# Nanobody substitutions against a sigma-70 region 4 protein

The target is the RNA polymerase sigma-70 region 4 domain-containing protein from Clostridium beijerinckii.

Target sequence: MDYKDIFEQTKKDLKEFKTIIARLKTSKLTLEKDIFLSDEERNLLERKIKSDEIKLEKIKAALEFLDDTNLKIITSIFFERVTNKDMAAQLNVSKEFINRHKRESTERIADIMYGHLVGSNLNSSYLQD

Starting nanobody, numbered sequentially along the chain: EVQLVESGGGLVQPGGSLRLSCAASGFTFSDYYMSWVRQAPGKGLEWIGRITNFEILKYNPSLQSLVTISRDNSKNTLYLQMNSLRAEDTATYYCARNSERGPSYLDYWGQGTTVTVSS

Structure prediction before any mutation:
């Protein structure tokens, strides 16, 4: 596991943030409303819900360390799919400013979320659970 | 018209807890960052914290152990949970909306709700 691995995983996590929220909502409705779930299906769903909740809380905790400008850049680009050009226009800064702040903020988030795994024997498939 | 209405203030004993609510209307609540601010009698404004539309939190470090900000976007409501209250937490508590132009700027404010901590 190296910094490239955790950086790419962090970008994936950020891009999936809203999908994870939607999946949590549907998973919780299924657990509550579906009277036909077997015990095995219920247990698997409960584990997935916990995994998704932990992922979201880790992302939110890492984002708390960003200042408001960098937080706006990260959430607009990754959660709202705003282009670098449009973000630069909204903040009245250069695209180079946006690219630099996006990269540096993503590196900080990656270090907070996954820095403890750098140098481990674990491969990137471990991060997807 | 943007409206923010705080509620839940009142008299509480030292060490007690209180939950404030802020009902929002006149704008798309789930698109905005929201803040809590307080003002003790005869003092200036003290920022408590803010919560983004994705529930990402930032607190005044001096208050972080005493407060929890939350929101329910389906109810257009912002919350402030306060614990272990002290006499110095006596203040008027304001709900405020963060501006789209700069997330550090507060463009609309409620009238406030008064919290009194007294033995």
């Amino acid at each position: 596991m190296d910094y490239k691995d955790i950086f790419e995983q962090t970008k994936k996590d950020l891009k999936e943030f809203k999908t994870i929220i939607a999946r949590l909502k549907t998973s919780k409705l299924t657990l509550e409303k579906d009277i036909f779930l077997s015990d095995e299906e219920r247990n698997l769903l409960e584990r997935k819900i916990k995994s998704d909740e932990i992922k979201l809380e880790k992302i939110k905790a890492a984002l708390e360390f960003l200042d408001d400008t960098n937080l706006k850049i990260i959430t607009s680009i990754f959660f709202e799919r705003v282009t670098n050009k449009d973000m630069a226009a909204q903040l009245n800064v250069s695209k180079e400013f946006i690219n630099r702040h996006k990269r540096e903020s993503t590196e900080r988030i990656a270090d907070i979320m996954y820095g403890h795994l750098v140098g481990s024997n674990l491969n990137s498939s471990y991060l997807q659970d | 018209e943007v409206q923010l209405v705080e509620s839940g203030g009142g008299l509480v004993q030292p060490g007690g807890s209180l939950r404030l609510s802020c009902a929002a209307s006149g704008f798309t609540f789930s698109d905005y960052y929201m803040s809590w601010v307080r003002q003790a009698p005869g003092k200036g404004l003290e920022w408590i914290g803010r919560i983004t539309n994705f529930e990402i939190l930032k607190y005044n470090p001096s208050l972080q152990s005493l407060v929890t900000i939350s929101r329910d976007n389906s109810k257009n409501t912002l919350y402030l949970q306060m614990n272990s209250l002290r006499a110095e937490d006596t203040a008027t508590y304001y709900c405020a909306r963060n501006s789209e132009r700069g997330p550090s700027y507060l463009d609309y404010w409620g009238q406030g709700t008064t919290v009194t901590v007294s033995s």

All structures and effects on binding here are computed predictions, and none has been measured.

## N53G

What does N53G, in the binder's CDR2 loop, do to binding?

Result: It leaves predicted binding about unchanged, so the starting design remains the baseline. N53 only grazes target E80, and glycine makes no stable contact, suggesting there is little to lose.

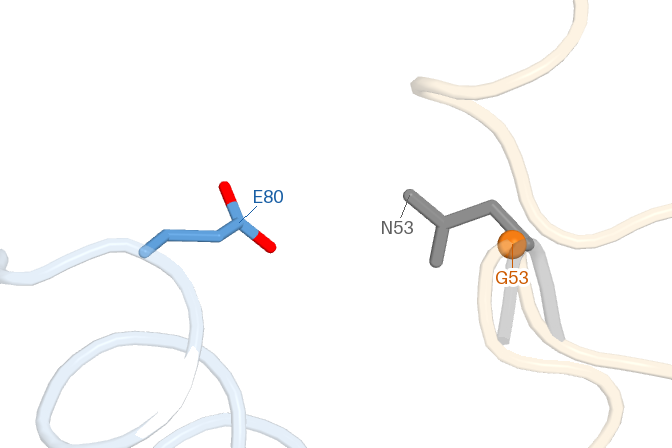
N53G near target E80, with the old side chain in gray, the new in orange and target residues in blue. Only one of the repeated predictions is pictured each time, with dashes for its possible hydrogen bonds; only those that persist from model to model count as bonds in the text.

## R101S

Would R101S, in CDR3, make the binder worse or better?

Result: Better, as predicted, and this mutant becomes the baseline. Neither residue holds a steady target contact, although binder I56 gains packing against target K60. The contacts at position 101 do not explain the improvement.

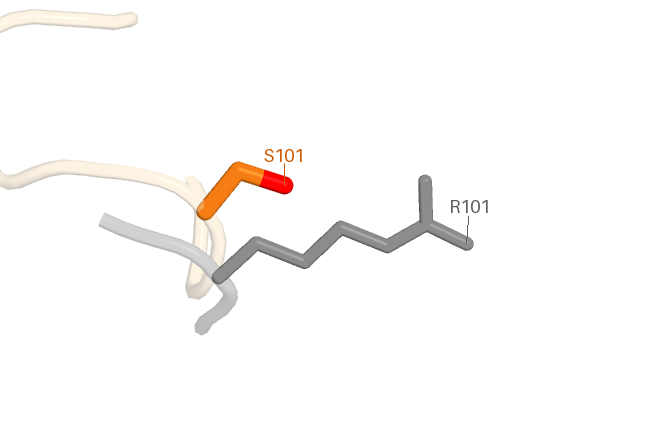
R101S, with no target residue close enough to draw.

## F54I

What is the consequence of F54I in CDR2?

Result: Greatly reduced predicted binding. F54 nestles against target F17, K18, T75, F79 and E80, whereas the mutant cannot be placed reliably. Isoleucine is also hydrophobic, but probably cannot replace a broad ring beside the target's phenylalanines.

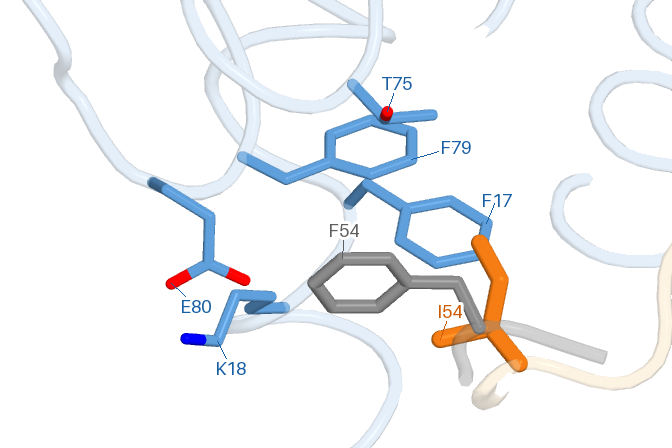
F54I with target F17, K18, T75, F79 and E80.

## F54N/E55W/L57K

How should the CDR2 mutant F54N/E55W/L57K rank against the baseline?

Result: Far below it in predicted binding. The substitutions remove the F54 ring, the salt bridge from E55 to target K60, and the light touch of L57 on target E64. No dependable pose emerges. Losing the ring could suffice, given F54I, but the effects are not separated.

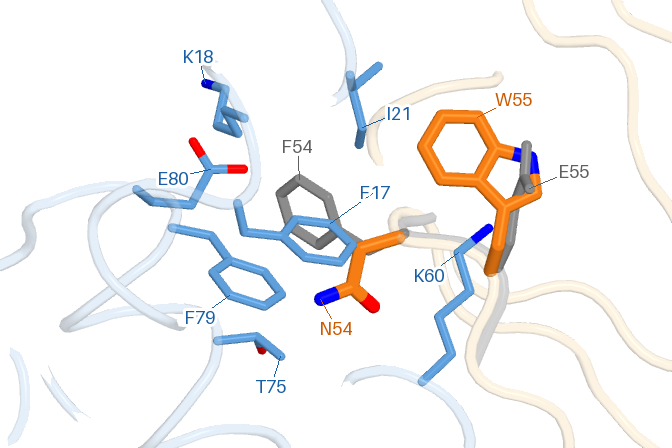
F54N/E55W laid onto the earlier design's pose, with target residues including F17, K60 and F79.

## N53R/I56A/L57Y

Should N53R/I56A/L57Y, in CDR2, be avoided?

Result: Yes, predicted binding drops sharply, and the mutant's placement is uncertain. In the baseline, I56 sits against target K60, L63, E64 and L71, while binder N53 and L57 only skim the surface. Shortening I56 plausibly leaves a gap, though the two bulkier neighbors may also interfere.

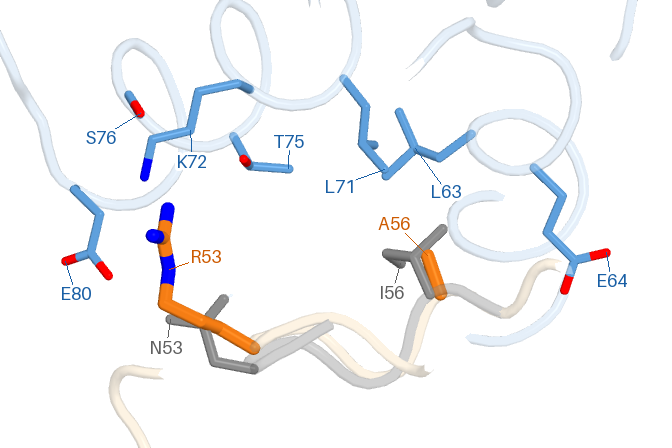
N53R/I56A overlaid on the earlier pose, with target residues including L63, L71 and E80.

## Y33W

What does Y33W, in CDR1, do to binding?

Result: It greatly enhances predicted binding and is carried forward. Tyrosine only brushes target L71, K72 and T75, whereas tryptophan packs against D68, L71 and K72. Its larger ring system seems to cover this helical surface better. Binder E100 also gains a backbone hydrogen bond to target Q90, and binder S104 a hydrogen bond to target D68, while binder I56 loses its packing with target K60.

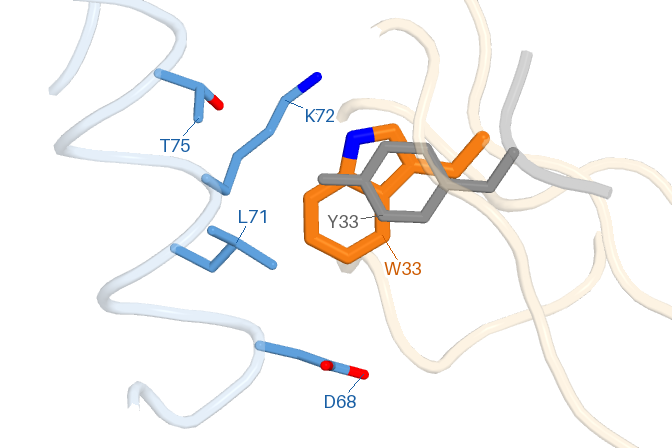
Y33W with target D68, L71, K72 and T75.

## E100V

Would E100V, in CDR3, weaken or strengthen binding?

Result: Neither, by prediction, so the baseline keeps E100. The backbone hydrogen bond to target Q90 survives, which may explain why such a different side chain is tolerated. Binder I56 loses its packing against target E64 at no evident cost.

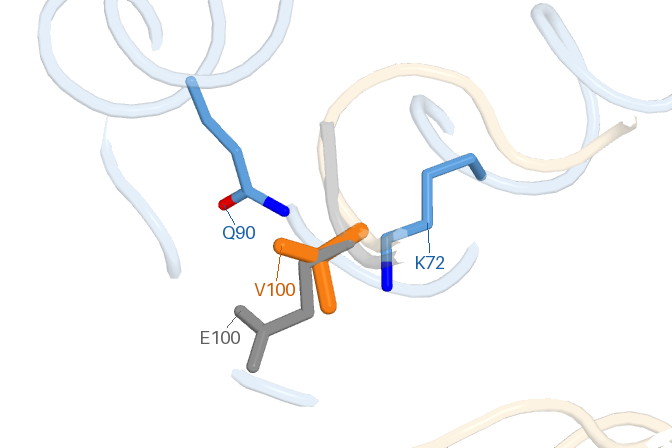
E100V with target K72 and Q90.

## I56Q

What does I56Q, in CDR2, mean for binding?

Result: Much weaker predicted binding. I56 rests against target L63, E64 and L71, and with glutamine no convincing complex forms. A polar amide is probably a poor partner for the two leucines.

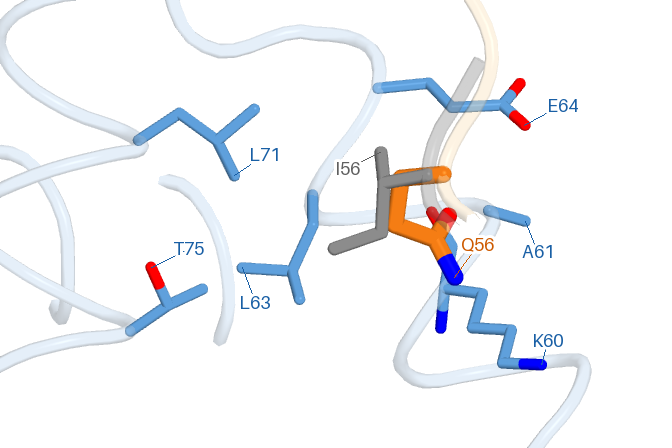
I56Q overlaid on the earlier pose, with target residues including L63, E64 and L71.

## D31S/E100Q/G102Q

Where does D31S/E100Q/G102Q, spanning CDR1 and CDR3, rank against the baseline?

Result: Above it in predicted binding, and all three substitutions are kept. Q100 retains the backbone bond to target Q90 and adds a hydrogen bond to target K72. Binder S31 lightly touches that lysine, where D31 has no stable contact, and position 102 has none before or after. Binder I56 loses its packing against target E64. The new hydrogen bond may help, but no substitution can be credited alone.

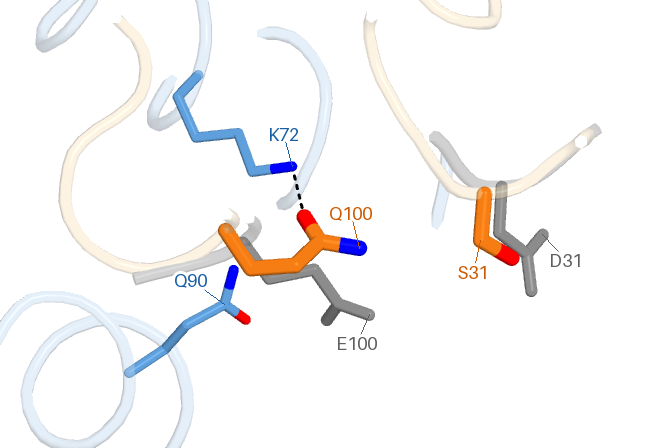
D31S/E100Q with target K72 and Q90.

## W33Y

Should W33Y, which restores the CDR1 tyrosine, be avoided?

Result: Yes, predicted binding drops. Tyrosine packs against target K72 and hydrogen-bonds to its backbone, but gives up tryptophan's packing with target D68 and L71. Binder Q100 also loses its backbone bond to target Q90. New contacts from binder T52, N53 and I56, to target L71, E80 and E64 respectively, apparently fail to compensate.

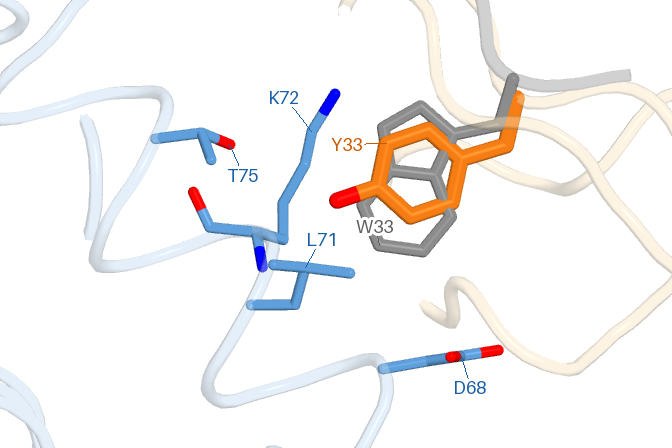
W33Y with target D68, L71, K72 and T75.

## I56Y

How does I56Y, in CDR2, affect binding?

Result: It severely impairs predicted binding. Isoleucine lies against target L63 and L71. Tyrosine keeps L63 and reaches target K60 and F79, but loses L71. The long ring presumably fits the leucine patch poorly despite finding other partners.

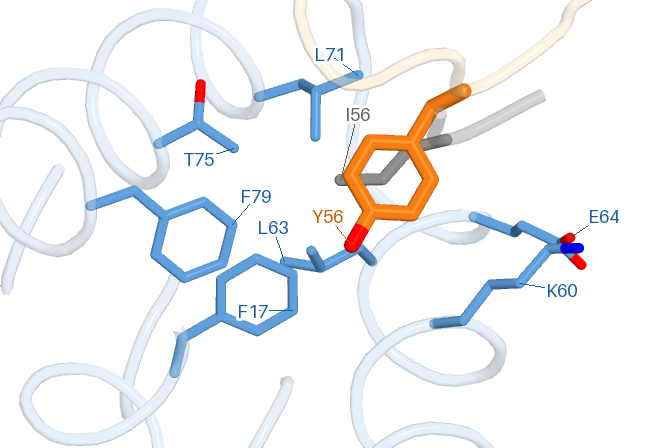
I56Y with target residues including K60, L63, L71 and F79.

## N53S/I56V/L57V

Would N53S/I56V/L57V, in CDR2, make the binder worse or better?

Result: Far worse, by prediction, with no trustworthy pose. All three side chains shrink. Binder N53 and L57 make only glancing contacts with target E80 and E64, so suspicion falls on I56V. Valine may be too short for target L63 and L71, although it is not tested alone.

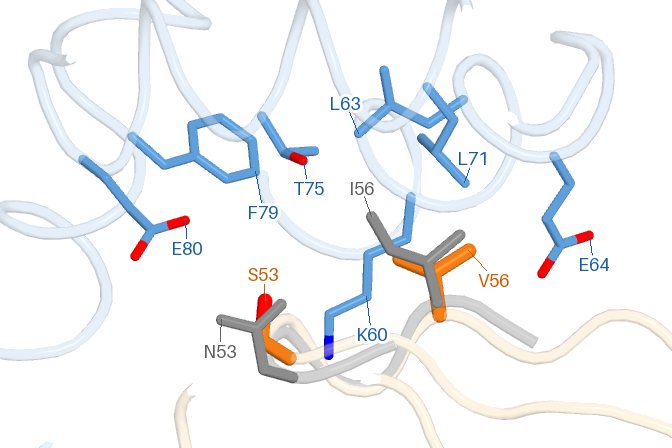
N53S/I56V overlaid on the earlier pose, with target residues including L63, L71 and E80.

## E55D

What is the consequence of E55D in CDR2?

Result: Essentially unaltered predicted binding, so E55 stays. Its earlier salt bridge with target K60 is only a faint contact in this baseline. The shorter aspartate keeps both that contact and the negative charge.

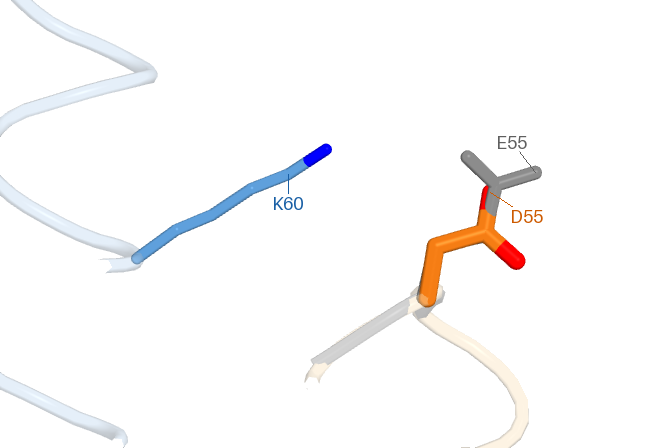
E55D with target K60.

## K58D/S101G/S104T

How should K58D/S101G/S104T, spanning CDR2 and CDR3, rank against the baseline?

Result: Far below it in predicted binding. K58D replaces a salt bridge to target D68 with a nearby like charge, and S104T loses a hydrogen bond to the same residue. Binder position 101 grazes target Q90 and L91 either way. The pose shifts, and binder P103 stops packing against target K72. Disruption around target D68 is a likely cause, though each substitution's share is unknown.

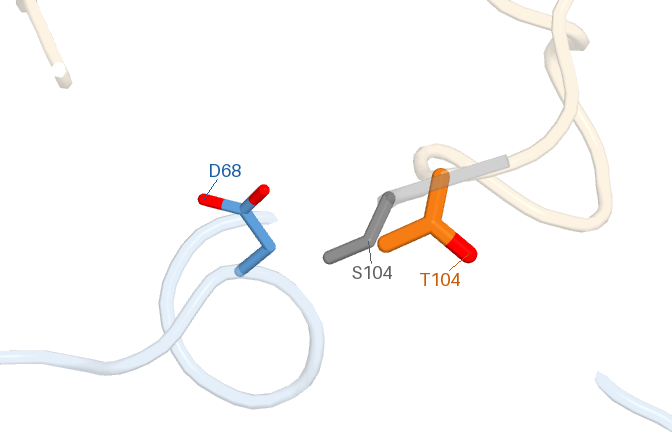
S104T with target D68.

## W33I

Should W33I, in CDR1, be avoided?

Result: Yes, predicted binding falls steeply. Tryptophan covers target D68, L71 and K72, while isoleucine makes no lasting contact, probably for lack of reach. Binder F54 also loses its packing with target K18, and binder Q100 its backbone bond to target Q90, although binder P103 gains packing against target L91.

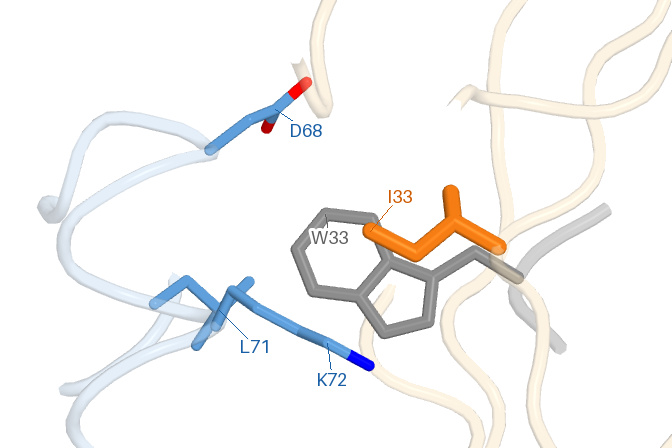
W33I with target D68, L71 and K72.

## What this target wants from a binder

The best design carries D31S/Y33W/E100Q/R101S/G102Q. It is predicted to bind far better than the start, with a confidently modelled interface.

Final sequence: EVQLVESGGGLVQPGGSLRLSCAASGFTFSSYWMSWVRQAPGKGLEWIGRITNFEILKYNPSLQSLVTISRDNSKNTLYLQMNSLRAEDTATYYCARNSQSQPSYLDYWGQGTTVTVSS

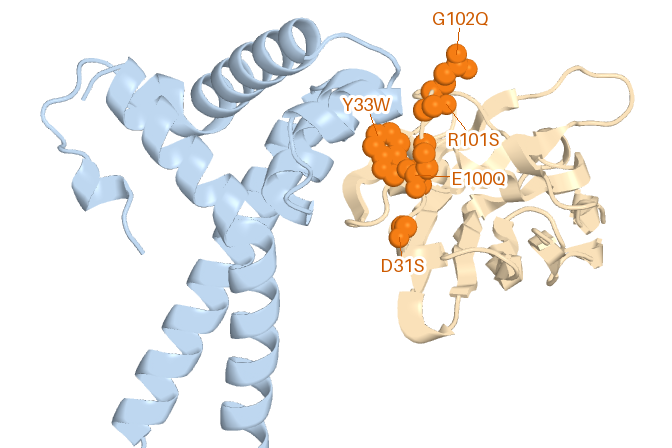
The final complex, with the target in pale blue, the binder in pale orange and side chains that differ from the start as orange spheres.

The predictions favor three well-fitted hydrophobic side chains on the binder: tryptophan at 33 against target D68, L71 and K72, phenylalanine at 54 beside target F17 and F79, and isoleucine at 56 against target L63 and L71.

They also favor positive charges and hydrogen-bond donors around target D68, which forms salt bridges with binder R50 and K58 and a hydrogen bond with binder S104, while binder P103 packs alongside. Binder Q100 adds hydrogen bonds to target K72 and Q90. These residues' individual contributions are less certain, since no mutant isolates them.

Binder positions 53, 55 and 100 tolerate the single substitutions tried. The predictions argue against shrinking W33, removing the F54 ring, making position 56 polar or bulky and, more tentatively, shortening it or placing a negative charge beside target D68.